# Mutating a nanobody against a Synechococcus DUF2555 protein

The target was a DUF2555 domain-containing protein from an unclassified Synechococcus.

Target sequence: MSATPITPERLAAFDEAAIAELAQRLDDDDYPNPFEALQDWHLIRALAIHRPELARPYVHLVDQEPFDEE

Starting nanobody, numbered sequentially along the chain: QLQLVESGGGLVQAGGSLRLSCTASGSAELMGWFRQGPGKEREFVASINVYTGRIYYVDSVKGRFTISRDNAKNTLYLQMNSLKSEDTAVYYCAALTLVNGTPHMHWGKGTRVTVSS

This is the structural model for those sequences.
Amino acid sequence: MSATPITPERLAAFDEAAIAELAQRLDDDDYPNPFEALQDWHLIRALAIHRPELARPYVHLVDQEPFDEE
Amino acid sequence: QLQLVESGGGLVQAGGSLRLSCTASGSAELMGWFRQGPGKEREFVASINVYTGRIYYVDSVKGRFTISRDNAKNTLYLQMNSLKSEDTAVYYCAALTLVNGTPHMHWGKGTRVTVSS
Repeated sequence: MSATPITPERLAAFDEAAIAELAQRLDDDDYPNPFEALQDWHLIRALAIHRPELARPYVHLVDQEPFDEE
Repeated sequence: QLQLVESGGGLVQAGGSLRLSCTASGSAELMGWFRQGPGKEREFVASINVYTGRIYYVDSVKGRFTISRDNAKNTLYLQMNSLKSEDTAVYYCAALTLVNGTPHMHWGKGTRVTVSS
């Protein structure tokens, strides 16, 4: 378990494949605990702000907090 | 920055109960408990989302442990009932905060729970 800082370098390193993999993890909601899920959720929210062209296909995930249902 | 101070650990007989507390020095989005048993990796136990109130438990403790929070005291609790020897571990309070869009994990020093048969 780890928290990886969301830095301008990390955000700039994302390409289409990387955000698609992130989005797939969020869509599957197959995390071992809510802490890991929430960290990915904040990452895609940061991408929506700082890399909007890259994140545009996935904006629906920005408002869907993980572990929101039983 | 965020300080988490656990208390309430101790020695208890199997079938017994303990209540753990964790006092936080500030606000968090998600708070919870992890534990690390002898020779094992740290594992998730329970969490509560501070804003939504949503609660999750690992399957092995469901029905036996109850997580709760006192907002006025900024204190997280874990009520542990029907304790088993496999619950023996150091229990860590954990919190996730958001600083300028960046999530940060915070950990307490841990409180030891020993369940004897």

The structures and binding effects described here may be plausible, but all were computed and none was measured.

## Variant 1: N49Y

The binder's Asn49, which hydrogen-bonded to target Glu65, became tyrosine. Incorporating N49Y was predicted to boost affinity, and this variant became the parent sequence. Tyr49 lay against target Leu38, Pro66 and Phe67, and covering that nonpolar patch was probably worth more than the lost hydrogen bond.

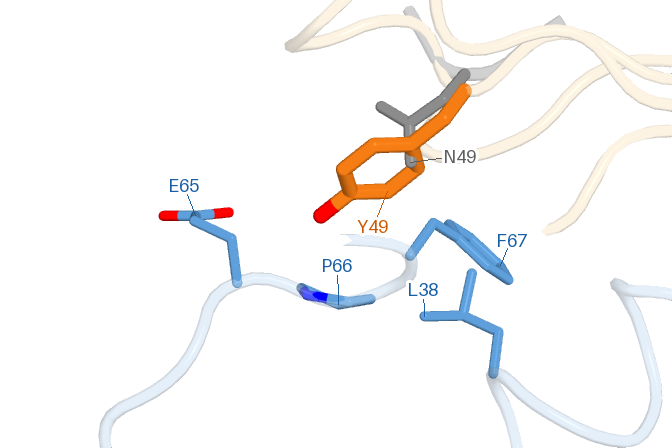
N49Y, with the old side chain gray, the new one orange, and target Leu38, Glu65, Pro66 and Phe67 blue. Dashes in these pictures mark polar contacts in a single prediction; the discussion ignores those that don't recur across predictions.

## Variant 2: G32R/P103Y

Binder Gly32 only grazed target Phe35, while Pro103 rested on target Ile6, Gln39 and His42. The G32R/P103Y variant was predicted to bind far less strongly and was dropped. It could not be placed reliably on the target. Either larger side chain may have crowded the interface.

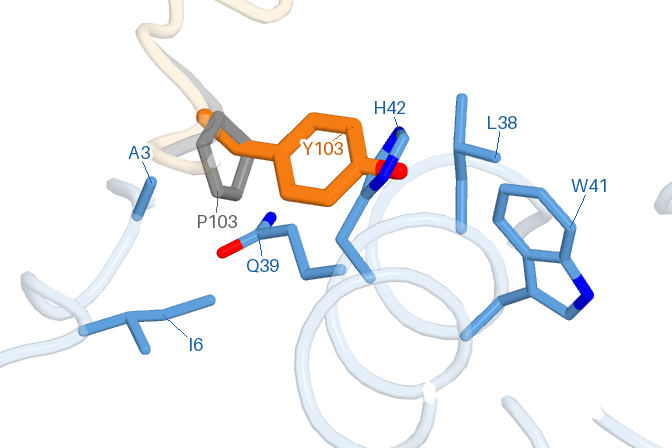
P103Y laid onto the parent's pose, with target Ala3, Ile6, Leu38, Gln39, Trp41 and His42.

## Variant 3: P103V

Binder Pro103 alone was mutated, in its seat against target Ile6, Gln39 and His42. From what the model said, P103V likely diminished binding, so proline stayed. Valine kept Ile6 and His42 but lost Gln39, and a new contact between binder Met105 and target Ala3 apparently did not compensate.

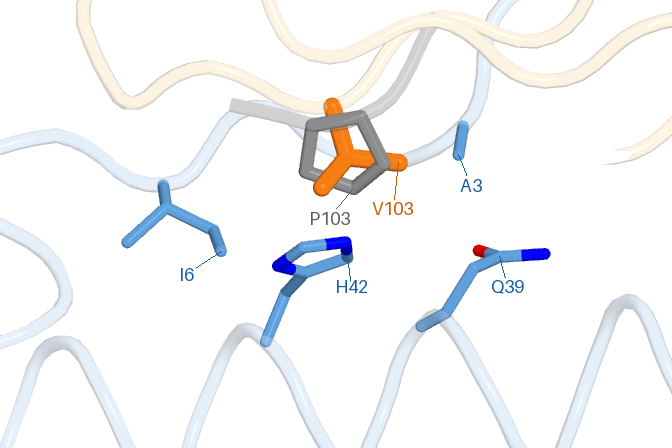
P103V beside target Ala3, Ile6, Gln39 and His42.

## Variant 4: E29D/A94F

Binder Glu29 touched target Leu38 and hydrogen-bonded to His42, and binder Ala94 sat against target Phe35. Incorporating E29D/A94F was predicted to reduce affinity sharply, and neither mutation was kept. No dependable binding arrangement emerged. Aspartate may have been too short to reach the histidine, or phenylalanine too large for the alanine's space.

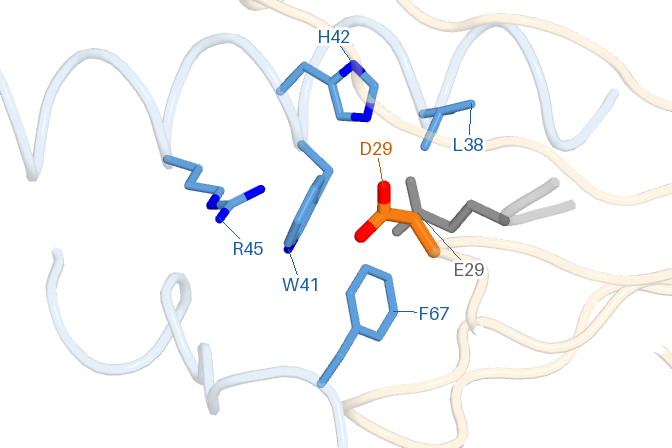
E29D with target Leu38, Trp41, His42, Arg45 and Phe67.

## Variant 5: L96M

Binder Leu96 lay against Phe35, Leu38 and Gln39 on the target's helical surface. In the prediction, the L96M variant bound about as strongly, and the parent sequence kept leucine. Methionine reached the same residues, suggesting that a flexible nonpolar side chain of similar size could do the same job.

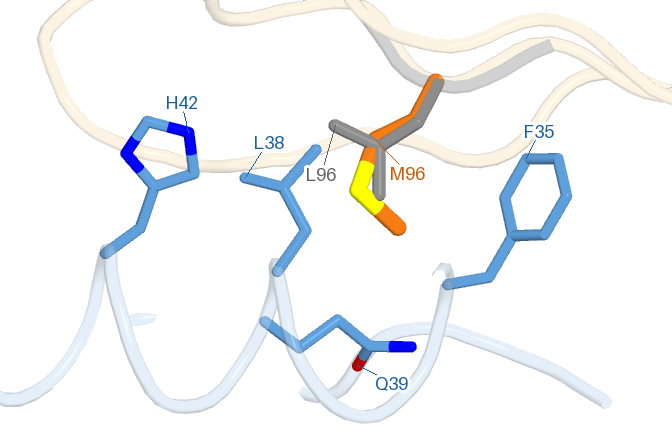
L96M with target Phe35, Leu38, Gln39 and His42.

## Variant 6: Y49M

Binder Tyr49, which covered target Leu38, Pro66 and Phe67, became methionine. According to the model, Y49M likely weakened binding, so tyrosine remained. Met49 touched only Leu38. The broad ring seemed better suited to bridging the target's helix and its C-terminal loop.

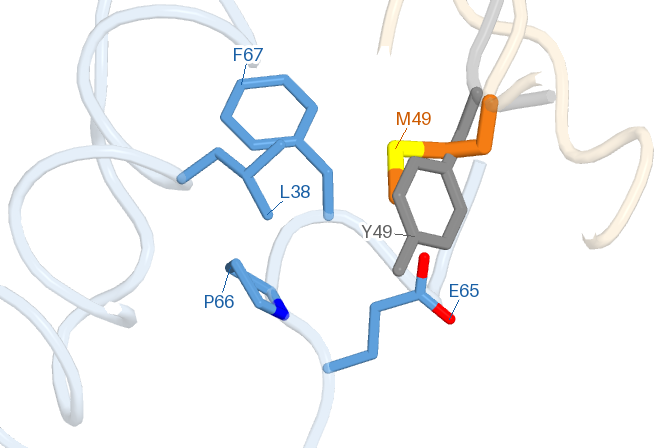
Y49M with target Leu38, Glu65, Pro66 and Phe67.

## Variant 7: Y56M/H104T

Binder Tyr56 contacted target Pro34 and Phe67, whereas His104 hardly reached target Ala3. Incorporating Y56M/H104T was predicted to raise affinity, and both mutations entered the parent sequence. The new residues kept the same partners. Elsewhere, binder Ser47 gained contact with target Phe35, and binder Arg54 lost a hydrogen bond to the target's Phe67 backbone. These shifts did not clearly explain the gain or show which mutation caused it.

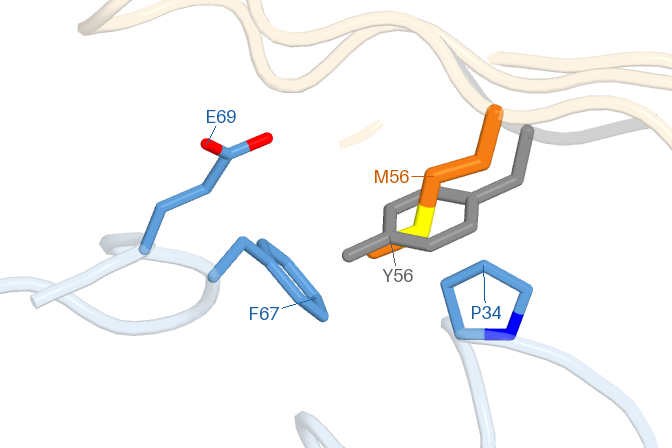
Y56M with target Pro34, Phe67 and Glu69.

## Variant 8: P103D

Binder Pro103, still against target Ile6, Gln39 and His42, became aspartate. The P103D variant was computed to bind much less strongly, leaving the parent sequence unchanged. Asp103 kept Gln39 and His42 and hydrogen-bonded to the latter, but it lost Ile6. Binder Thr102 also lost its hydrogen bond to that residue's backbone. Releasing target Ile6 probably cost more than the new bond returned.

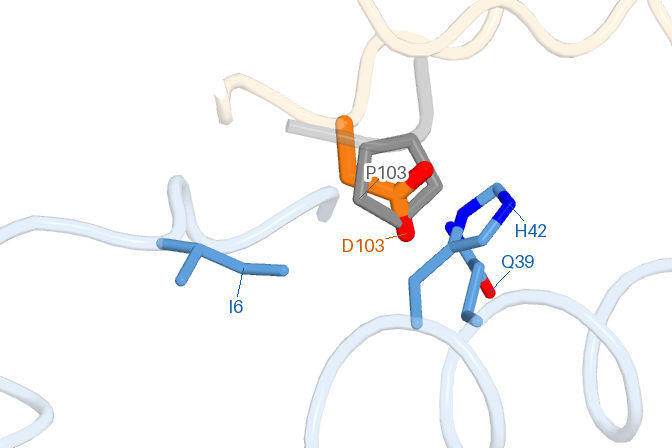
P103D with target Ile6, Gln39 and His42.

## Variant 9: L30Y/R54H

Binder Leu30 nestled among target Pro34, Phe35, Leu38 and Phe67, and Arg54 touched target Glu69. The model indicated that L30Y/R54H likely diminished binding greatly, and the pair was discarded. The modelled complex was too uncertain to interpret. Tyrosine may have overfilled the leucine's nonpolar site, though losing the arginine could also have mattered.

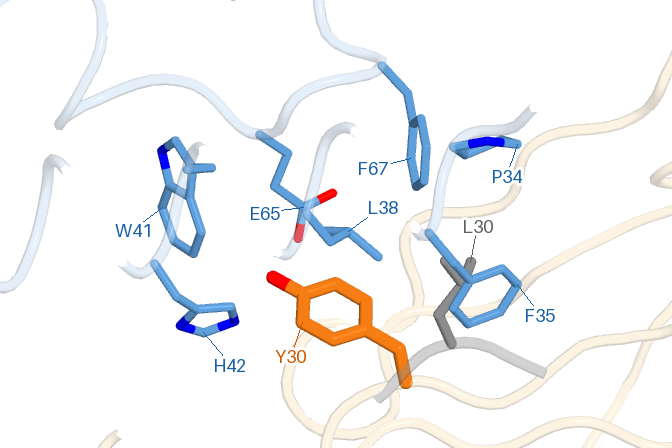
L30Y among target residues including Pro34, Phe35, Leu38 and Phe67.

## Variant 10: L98F/P103D

Binder Leu98 touched only target His42, while Pro103 touched target Ile6, Gln39 and His42. Incorporating L98F/P103D was predicted to boost affinity, and this became the parent sequence.

Phe98 reached target Ile6 as well as His42. Asp103 contacted target Gln39, hydrogen-bonded to His42, and made a backbone-to-backbone hydrogen bond with Thr4 in the target's N-terminal strand. Binder Gly101 paired likewise with target Ile6, whose bond to binder Thr102 was lost.

P103D alone had fared badly in the same parent, so L98F made the difference between those variants. Its ring plausibly restored the nonpolar cover on Ile6 that proline had provided. L98F was never tried alone.

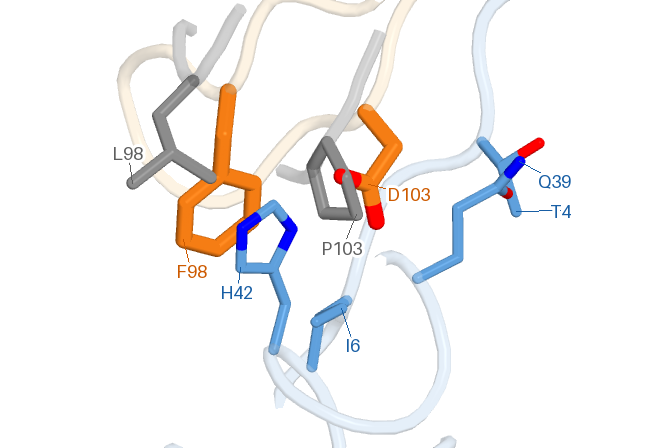
L98F and P103D with target Thr4, Ile6, Gln39 and His42.

## Variant 11: E29H/S47N

Binder Glu29 leaned on target Leu38 and hydrogen-bonded to His42, and binder Ser47 touched target Phe35. The E29H/S47N variant was expected to bind less strongly and was not kept. His29 merely brushed target Asp68, Asn47 shifted to target Pro34, and binder Tyr49 lost target Leu38 and Pro66. The missing hydrogen bond and looser packing were plausible causes, though the mutations were not separated.

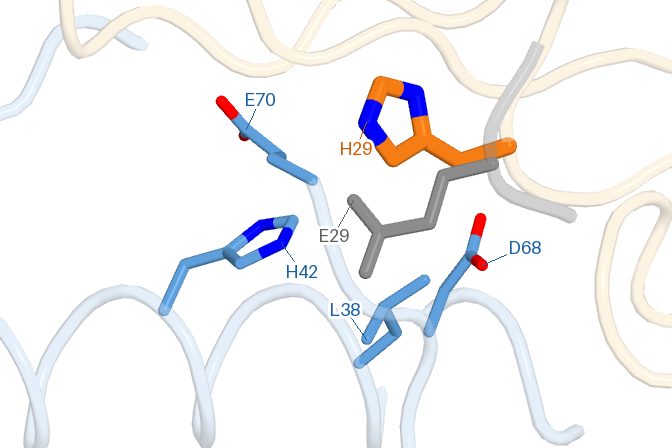
E29H with target Leu38, His42, Asp68 and Glu70.

## Variant 12: Y49S/D103M

Binder Tyr49 spanned target Leu38, Pro66 and Phe67, and Asp103 hydrogen-bonded to target Thr4 and His42. From what the model said, Y49S/D103M likely weakened binding severely, so the parent sequence stood. Ser49 scarcely reached target Glu65. Met103 contacted target Ala3, Ile6, Gln39 and His42 but made neither hydrogen bond. Losses at both sites probably contributed.

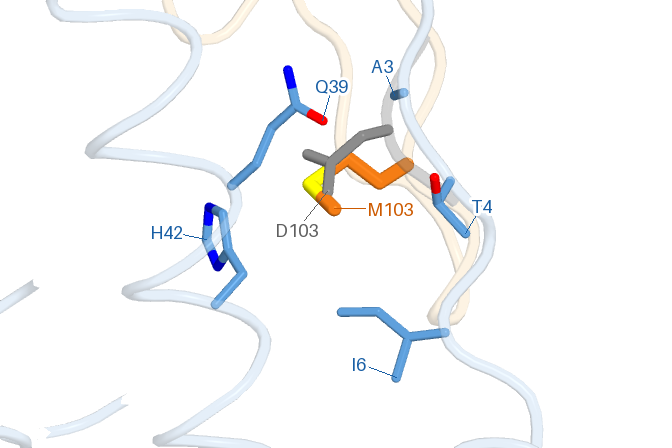
D103M with target Ala3, Thr4, Ile6, Gln39 and His42.

## Variant 13: M56Y/D103L

Binder Met56, against target Pro34 and Phe67, reverted to tyrosine, and Asp103, bonded to target Thr4 and His42, became leucine. Incorporating M56Y/D103L was predicted to reduce affinity greatly, and neither was retained. Tyr56 kept the same partners. Leu103 gained target Ile6 but lost both hydrogen bonds, while binder Phe98 and Gly101 lost their hold on Ile6. Leucine may have competed with the phenylalanine here, although the reversion could share the blame.

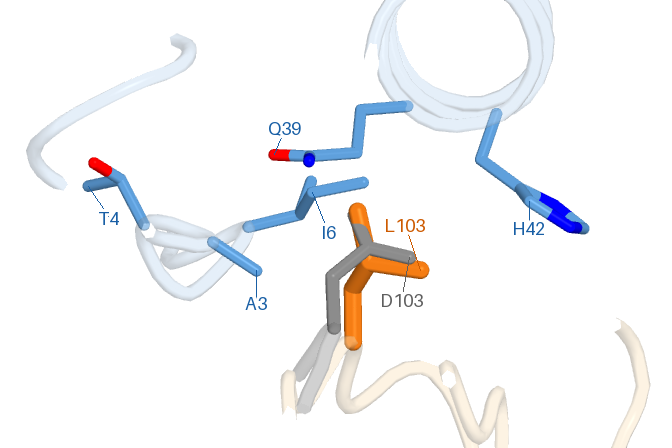
D103L with target Ala3, Thr4, Ile6, Gln39 and His42.

## Variant 14: T102L/M105F

Binder Thr102 lay on target Ala3 and Pro5, while Met105 touched target Phe35 and paired with the backbone of target Ser2. The T102L/M105F variant was modelled as binding far less strongly and was set aside. Leu102 moved to target Ile6, and Phe105 met target Ala3, Phe35 and Gln39 without the Ser2 bond. The added bulk may have disturbed the pairing along the target's strand.

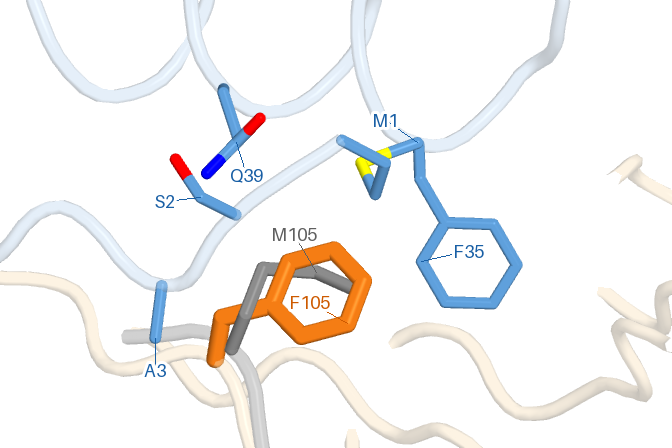
M105F, with the old binder laid onto the new pose, beside target Met1, Ser2, Ala3, Phe35 and Gln39.

## Variant 15: L30D/I55V

Binder Leu30 contacted target Pro34, Phe35, Leu38 and Phe67, whereas binder Ile55 had no lasting contact. By the model's account, L30D/I55V likely diminished binding, and it was not adopted. Asp30 kept only Phe35 and Leu38, and Val55 stayed off the target. Placing a charge in a nonpolar site seemed the likelier cause, although it was not tested alone.

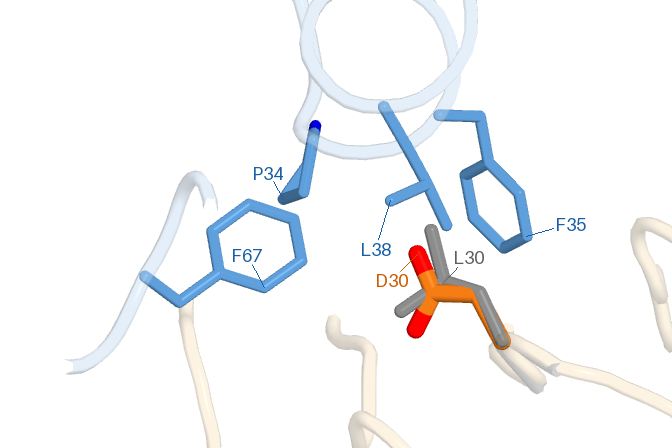
L30D with target Pro34, Phe35, Leu38 and Phe67.

## Variant 16: V99R/D103L

Binder Val99 had no consistent target partner, while Asp103 hydrogen-bonded to target Thr4 and His42. Incorporating V99R/D103L was expected to lower affinity, so the parent sequence was kept. Arg99 found no partner either. Leu103 preserved the Thr4 backbone bond and added target Ile6, but could not hydrogen-bond to His42. That pointed to the value of the aspartate side chain, without excluding an effect of the arginine.

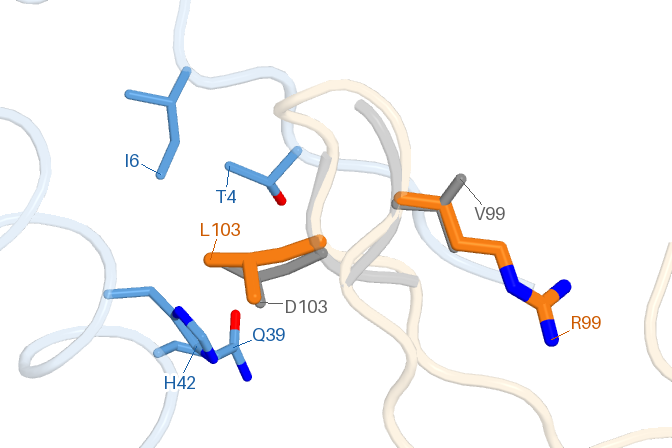
V99R and D103L with target Thr4, Ile6, Gln39 and His42.

## Variant 17: L96W/T102V

Binder Leu96 rested on target Phe35, Leu38 and Gln39, and Thr102 on target Ala3 and Pro5. The L96W/T102V variant was predicted to bind much less strongly and was dropped. Both new residues kept the same partners, and binder Tyr49 lost target Leu38. Tryptophan may have crowded the helical surface, but the contacts explained little of so large a drop.

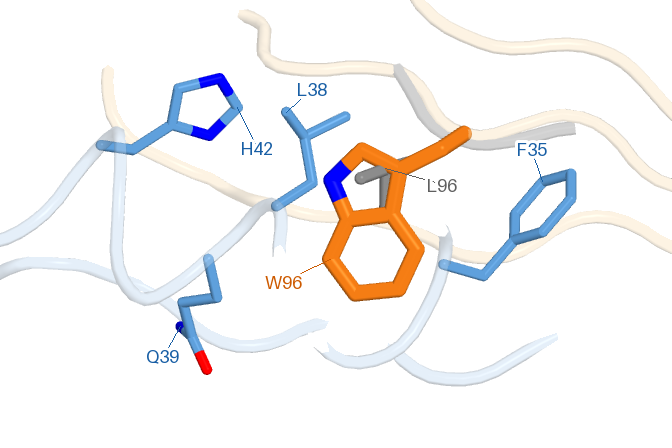
L96W with target Phe35, Leu38, Gln39 and His42.

## What the predictions favored

The best design was variant 10, carrying N49Y/Y56M/L98F/P103D/H104T. It was predicted to bind far better than the starting nanobody, with a confidently modelled interface.

Final sequence: QLQLVESGGGLVQAGGSLRLSCTASGSAELMGWFRQGPGKEREFVASIYVYTGRIMYVDSVKGRFTISRDNAKNTLYLQMNSLKSEDTAVYYCAALTFVNGTDTMHWGKGTRVTVSS

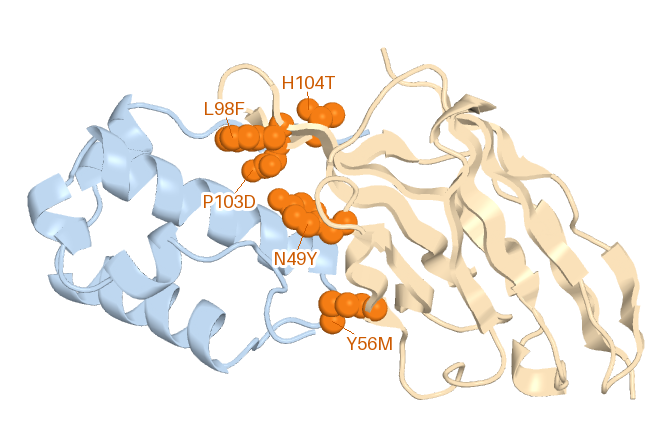
The final complex, with the target pale blue, the binder pale orange, and side chains that differ from the start as orange spheres.

The predictions favored closely fitted nonpolar cover over target Pro34, Phe35, Leu38 and Phe67, supplied by binder Leu30, Phe34, Phe44, Tyr49, Met56, Ala94 and Leu96. Binder position 49 did best with an aromatic ring, and position 96 accepted leucine or methionine. Nearby, binder Arg54 formed a salt bridge with target Asp68.

They also favored acidic side chains at binder positions 29 and 103 to hydrogen-bond with target His42, although Asp103 paid off only alongside Phe98, which covered target Ile6. The backbones of binder Gly101, Asp103 and Met105 paired with target Ile6, Thr4 and Ser2, respectively.

The changes to avoid were those that uncovered target Ile6, removed the binder's ring at 49, or gave up the hydrogen bonds to the target's His42 and N-terminal strand. A charge at binder position 30 and extra bulk at 30, 32, 94, 96 or 105 also looked unfavorable, though that evidence came only from paired mutations.